# A helical minibinder on a plant repeat protein

A protein face built from stacked helices mixes aromatic and aliphatic side chains with amides and charges. A partner must cover the oily patches while leaving each polar group either paired or in water. Here that face belongs to a protein from Pentapetalae, annotated as containing the pentacotripeptide-repeat region of PRORP, and the partner is a two-helix minibinder of 63 residues.

Target sequence: MIGKSISSTVVSSNCIIQVMCNLGQWKEATRLLNEMVDRKIAPDVYTFSILVDALCKEGMVREARGFIEFMIQRGEEPDVVTYNTVMDGYCLQGRMDDALKVLDFMVVRNCAPNVVSYNILINGYWLCLVGRLQNAQELPNEMQANGHLPDLISYSTLLDDFCKNQHLEEAIALFEEIKDR

Starting binder: MSELEYYLEEIRKSIKKFIEFIKDIEEEEFSEENPEEVQKKLRKLAREPIKYLKLAIDYLEEQ

Folding the sequences together gives this model.
Amino acid sequence: MIGKSISSTVVSSNCIIQVMCNLGQWKEATRLLNEMVDRKIAPDVYTFSILVDALCKEGMVREARGFIEFMIQRGEEPDVVTYNTVMDGYCLQGRMDDALKVLDFMVVRNCAPNVVSYNILINGYWLCLVGRLQNAQELPNEMQANGHLPDLISYSTLLDDFCKNQHLEEAIALFEEIKDR
Amino acid sequence: MSELEYYLEEIRKSIKKFIEFIKDIEEEEFSEENPEEVQKKLRKLAREPIKYLKLAIDYLEEQ
Repeated sequence: MIGKSISSTVVSSNCIIQVMCNLGQWKEATRLLNEMVDRKIAPDVYTFSILVDALCKEGMVREARGFIEFMIQRGEEPDVVTYNTVMDGYCLQGRMDDALKVLDFMVVRNCAPNVVSYNILINGYWLCLVGRLQNAQELPNEMQANGHLPDLISYSTLLDDFCKNQHLEEAIALFEEIKDR
Repeated sequence: MSELEYYLEEIRKSIKKFIEFIKDIEEEEFSEENPEEVQKKLRKLAREPIKYLKLAIDYLEEQ
């Protein structure tokens, strides 16, 4: 038997899968997952989280959602991070209705949404609103003189910084400065 | 014009309430004995900004 790098442990397999995903070789990472299953090395929640994240980064959100269904069929319940990753993928594509369906589904599966879940949705809708206001800016100049576009960009930035850096006090302070403008 | 301004103001207020609640959770000032109540409050507070964001988006699409 030549040419296969097969790990005997979940931890080792997850490392190899992560490396393949970082190199953009998600097809090879998927093949290794299938080989894990064939060799009765049980993938864990982290295994699926790696693959879901990689697929979403490649814009393959439908395929990533398919892994949620695959996990459930195998008796593995996705965690909140897995659901959030798929929701964020839909939001980045502007598919807000699909992101909401994922939120409803995770609740049905007794996976409670957390702060990150709701921030993903709020930020996604916020970005959609900003895009529509920018489109209006390409029209009559009186809409460009409206002071609301900078406020909306500031809110989106604050919410995004909160999610990524968890600097809540700084985000609140900046938010209050915008209110007092 | 005033309808959009109303939605934007409600978005601002509701996001402020949401962020302040998250601050309370992170500082662990709430009792850990009521996780279901925290989850219900989180869902309720998140509904408001999403509602008004949708209304603002729909308003702009009708223009």

All structures and changes in binding are predictions, not measurements. Each step mutates the running best binder, which is initially the starting design.

## Contacts across both helices

Binding-wise, the I22Y, K54Q, L60V variant is predicted to be essentially unchanged. The tyrosine keeps the isoleucine's contacts with target V115 and F162 and adds L168, while the glutamine, like the lysine, lies against target Y125. The shorter valine retains target R132 but loses L133. Gains and losses may cancel, and the starting design remains the running best.

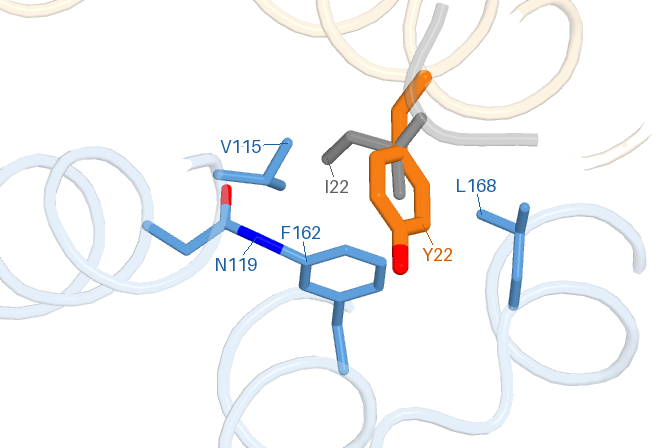
I22Y is shown with target V115, N119, F162 and L168, the old side chain in gray, the new in orange and target residues in blue. These views use one predicted model apiece and draw its polar contacts as dashes; a bond that most other predictions lack is treated as absent in the text.

The combined I15S, A56S and L60M substitutions are about neutral for computed affinity. Serine at 15 gives up the isoleucine's contact with target W126, whereas serine at 56 still meets target L129 and methionine still spans target R132 and L133. The contact from position 15 seems dispensable in this combination, but the mutations are not kept.

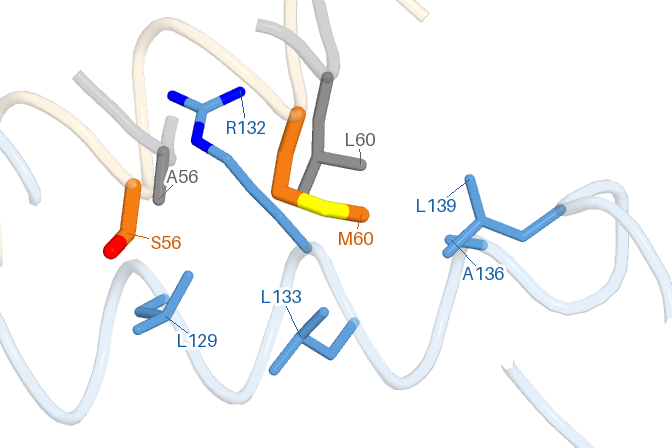
L60M and A56S appear with target L129, R132, L133, A136 and L139.

With E5Q in place, predicted binding stays level. Neither side chain at this helix 1 position engages the target steadily, which probably explains why removing the charge matters little. The running best stands.

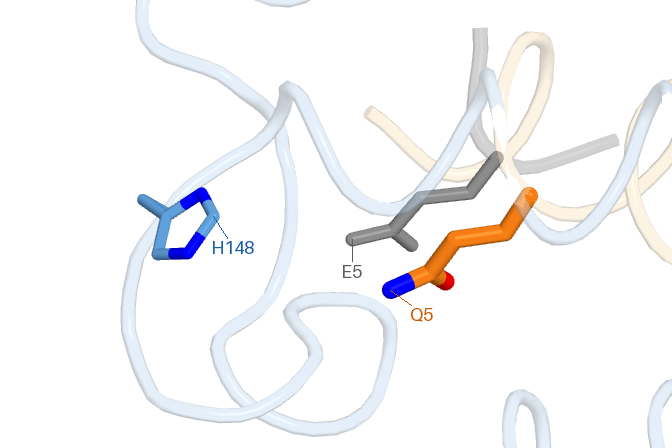
E5Q is drawn with target H148.

## The inner face of helix 2

Under I57M, modelled affinity for the target goes down. The isoleucine nestles among target Y125, C128, L129 and R132, but the variant cannot be placed reliably. A longer, more flexible side chain may fit this niche less well, and isoleucine stays.

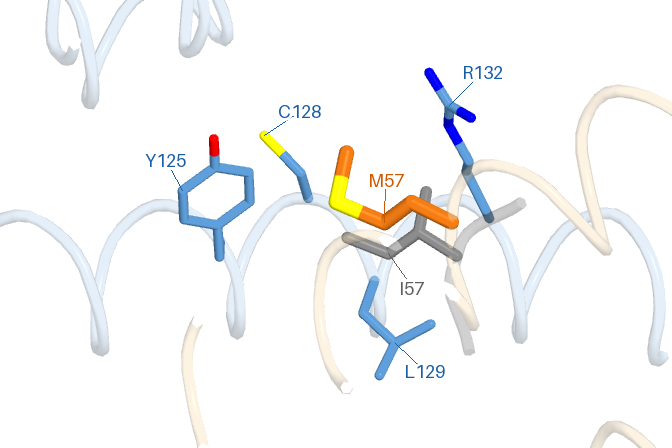
I57M is shown among target Y125, C128, L129 and R132.

Introducing A46V into the binder decreases its predicted affinity. The alanine's methyl group rests against target Y118, and the variant has no dependable bound arrangement. Valine might crowd the ring, and its branching also suits a helix less well. The step is discarded.

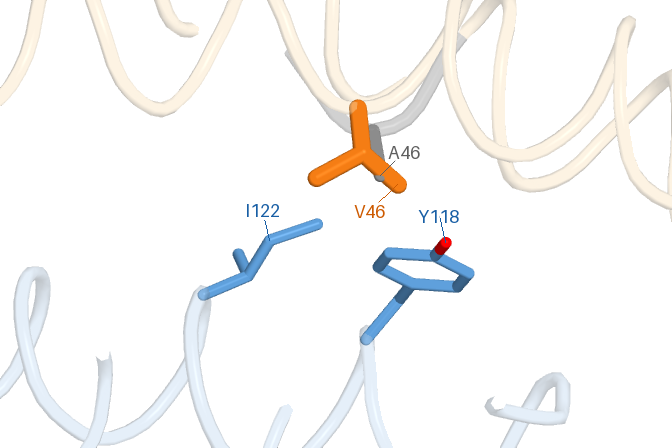
A46V appears with target Y118 and I122.

## The ends of helix 1

For binding to the target, K23R is computed to be neutral. The lysine only grazes target I172, and in a shifted pose the arginine finds no lasting partner. Exchanging one peripheral cation for another seems to matter little, so the running best is unchanged.

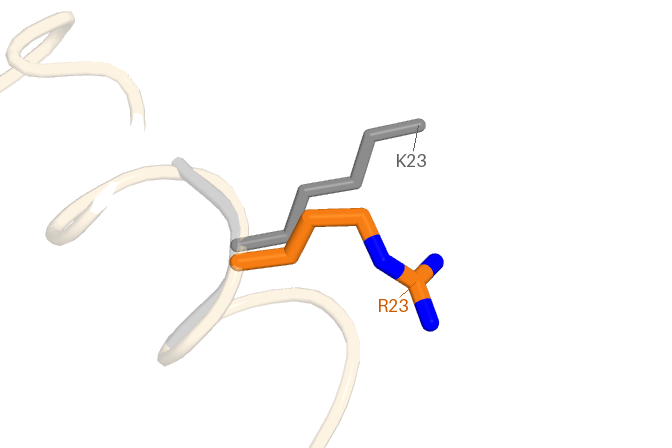
K23R is shown with the old binder laid onto the new pose and no target residue near enough to draw.

Binding-wise, the L4A variant is predicted to be impaired. The leucine merely brushes target L133, yet with alanine the binder's placement becomes uncertain. So faint a contact does not explain the loss. Leucine is retained.

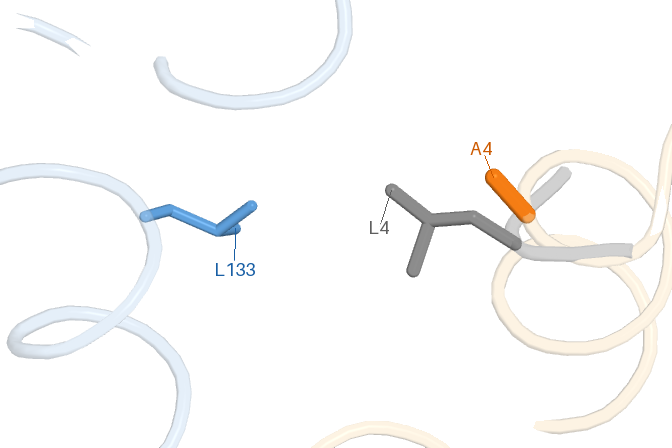
L4A is shown with target L133, the variant laid onto the earlier design's pose.

## Beside target Y118

The R43A substitution enhances predicted affinity for the target. The arginine, on helix 2, leans on target Y118, whereas alanine only skims it, and binder Q39 loses its contact with target A112. No new contact explains the gain, though alanine favors helices and spares the cost of ordering a long, charged side chain. This variant becomes the running best.

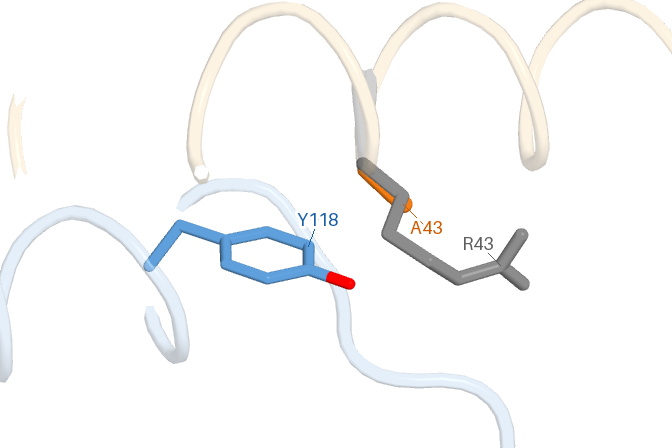
R43A is drawn beside target Y118.

## The middle of helix 1

With I19K in place, modelled binding stays level. The isoleucine's contact with target I172 disappears, and lysine forms no steady replacement. The pose shifts, parting binder L8, I11 and R12 from target L152, W126 and F175, respectively. That this costs so little suggests a loosely seated helix 1. The mutation is not kept.

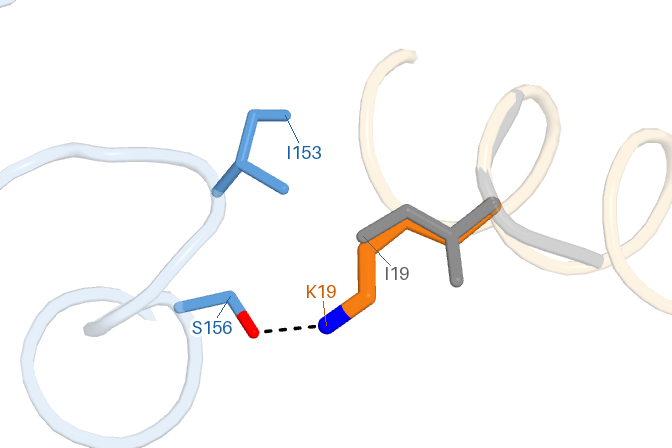
I19K appears with target I153 and S156, the old binder laid onto the new pose.

Under I15N, computed affinity goes up. The isoleucine touches target W126 and Y155, while the asparagine meets target L152 in a shifted pose. Binder L4, I11 and R12 gain contacts with target E138, L152 and S156, respectively, as other helix 1 contacts lapse. Serine here brought no gain, albeit alongside other mutations, so the benefit may reflect the reseating more than polarity alone. I15N joins R43A in the running best.

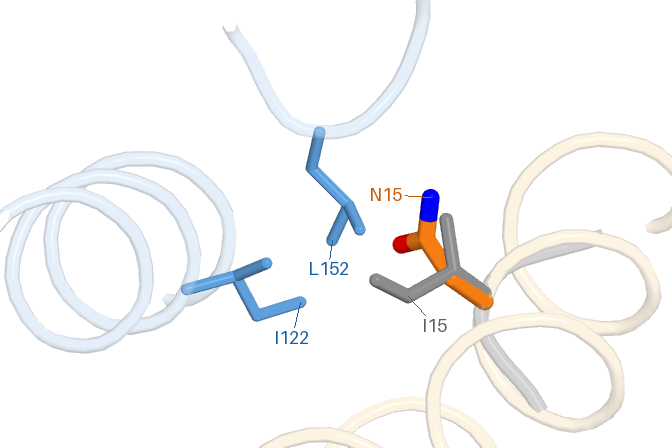
I15N appears with target I122 and L152, the old binder laid onto the new pose.

## The ends of helix 2

Introducing E61W greatly decreases the binder's predicted affinity. Glutamate forms a salt bridge with target R132; tryptophan still touches that arginine but cannot balance its charge. The binder also moves, and its L4 and I11 lose contacts. The missing ion pair is a likely cause, perhaps compounded by the ring's bulk, and the step is rejected.

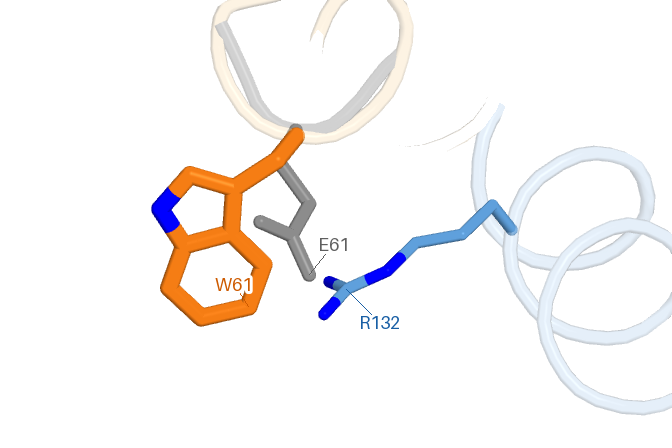
E61W is shown with target R132, the old binder laid onto the new pose.

For binding to the target, I57L is neutral in the prediction. Leucine keeps target Y125 and L129 and trades R132 for C128. Given the loss with methionine, this niche may prefer a branched aliphatic side chain. The running best keeps isoleucine.

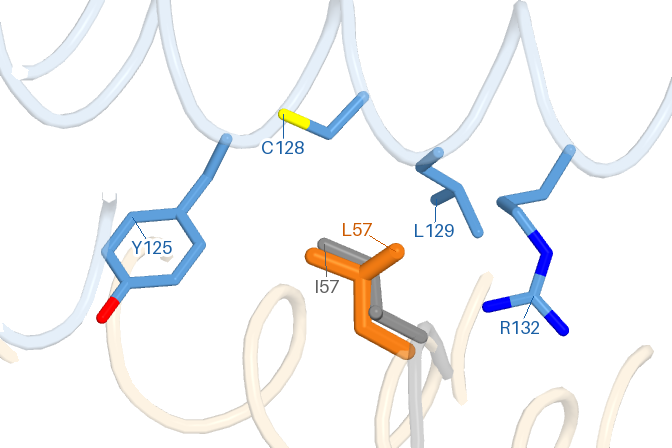
I57L is drawn among target Y125, C128, L129 and R132.

Binding-wise, the Q39Y variant is expected to be severely impaired. In the current running best, the glutamine touches target A112 again and hydrogen-bonds to the backbone of target P113. Tyrosine preserves only the A112 contact, presumably because its rigid ring cannot put a donor where the flexible amide does. Glutamine stays.

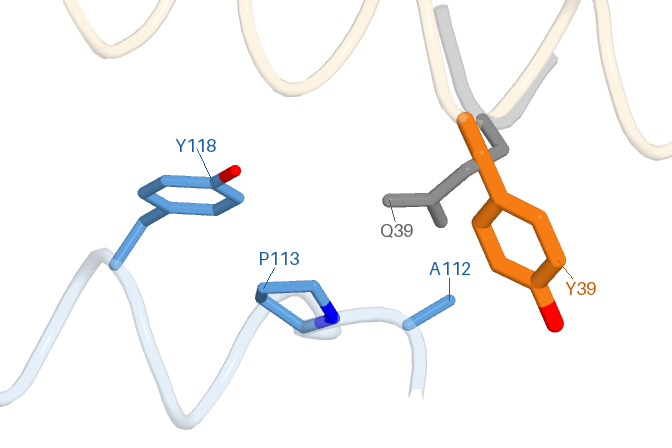
Q39Y appears with target A112, P113 and Y118.

## The central patch and its flanks

Together, the F18Y, P49V and E61D substitutions enhance modelled affinity. The phenylalanine lies against target Y118 and I122; tyrosine keeps I122 and hydrogen-bonds to target N119. Valine covers target I122 as proline does, while restoring a backbone NH to helix 2. Aspartate preserves the salt bridge with target R132. The pose shifts, and helix 1 gives up contacts with target E138 and L152. The new hydrogen bond or a more regular helix could contribute, but no variant separates these effects. All three mutations enter the running best.

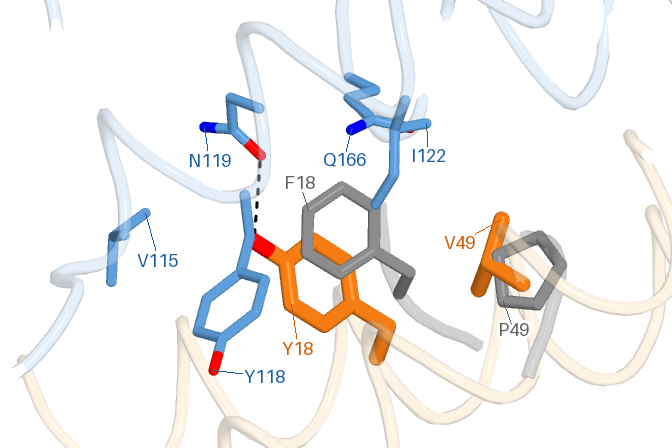
F18Y and P49V are shown with target V115, Y118, N119, I122 and Q166.

With I19K in place on this new background, predicted binding again stays level. The isoleucine now rests against target N165 and Q166, whereas lysine only brushes these and target H167. Binder E5 gains a contact with target Y155. These polar surroundings seem to tolerate either side chain, and the mutation is not adopted.

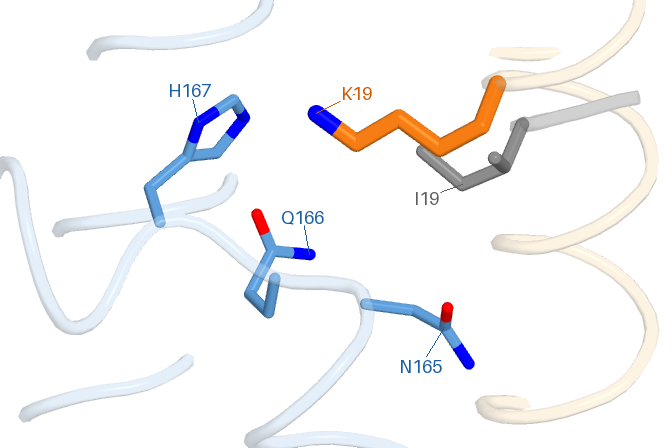
I19K is drawn with target N165, Q166 and H167.

## The interface as a whole

The best design overall carries I15N, F18Y, R43A, P49V and E61D. It is predicted to bind far better than the start, and its interface is modelled with confidence.

Final binder: MSELEYYLEEIRKSNKKYIEFIKDIEEEEFSEENPEEVQKKLAKLAREVIKYLKLAIDYLDEQ

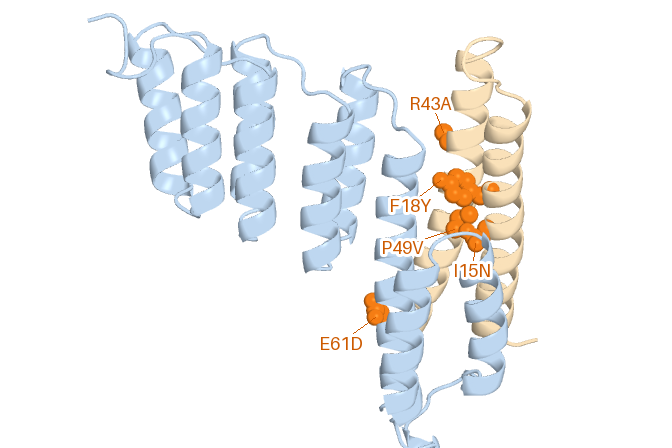
The final complex shows the target in pale blue and the binder in pale orange, with side chains that differ from the start as orange spheres.

The predictions favor a largely nonpolar stripe on binder helix 2, where L42, A46, V49, I50, L53, A56, I57 and L60 cover a target surface that includes Y118, I122, Y125, W126 and L129. Alanine is preferred at binder positions 43 and 46, opposite target Y118, and isoleucine or leucine at 57. Polar groups bracket the stripe: glutamine at 39, beside the target's A112–P113 loop, and a carboxylate at 61, paired with target R132. Binder R47 adds a salt bridge to target D104, though no step tests it.

Helix 1 sits more variably and tolerates the changes tried at 5, 19 and 23. Here the predictions favor leucine at 4 and asparagine at 15, which finish against target L149 and P150 and against target F162, respectively. Tyrosine at 18, bonded to target N119, is supported only as part of a combination. The changes to avoid, on computed evidence, are alanine at 4, valine at 46, methionine at 57 and, above all, large aromatic rings in place of the polar side chains at 39 and 61.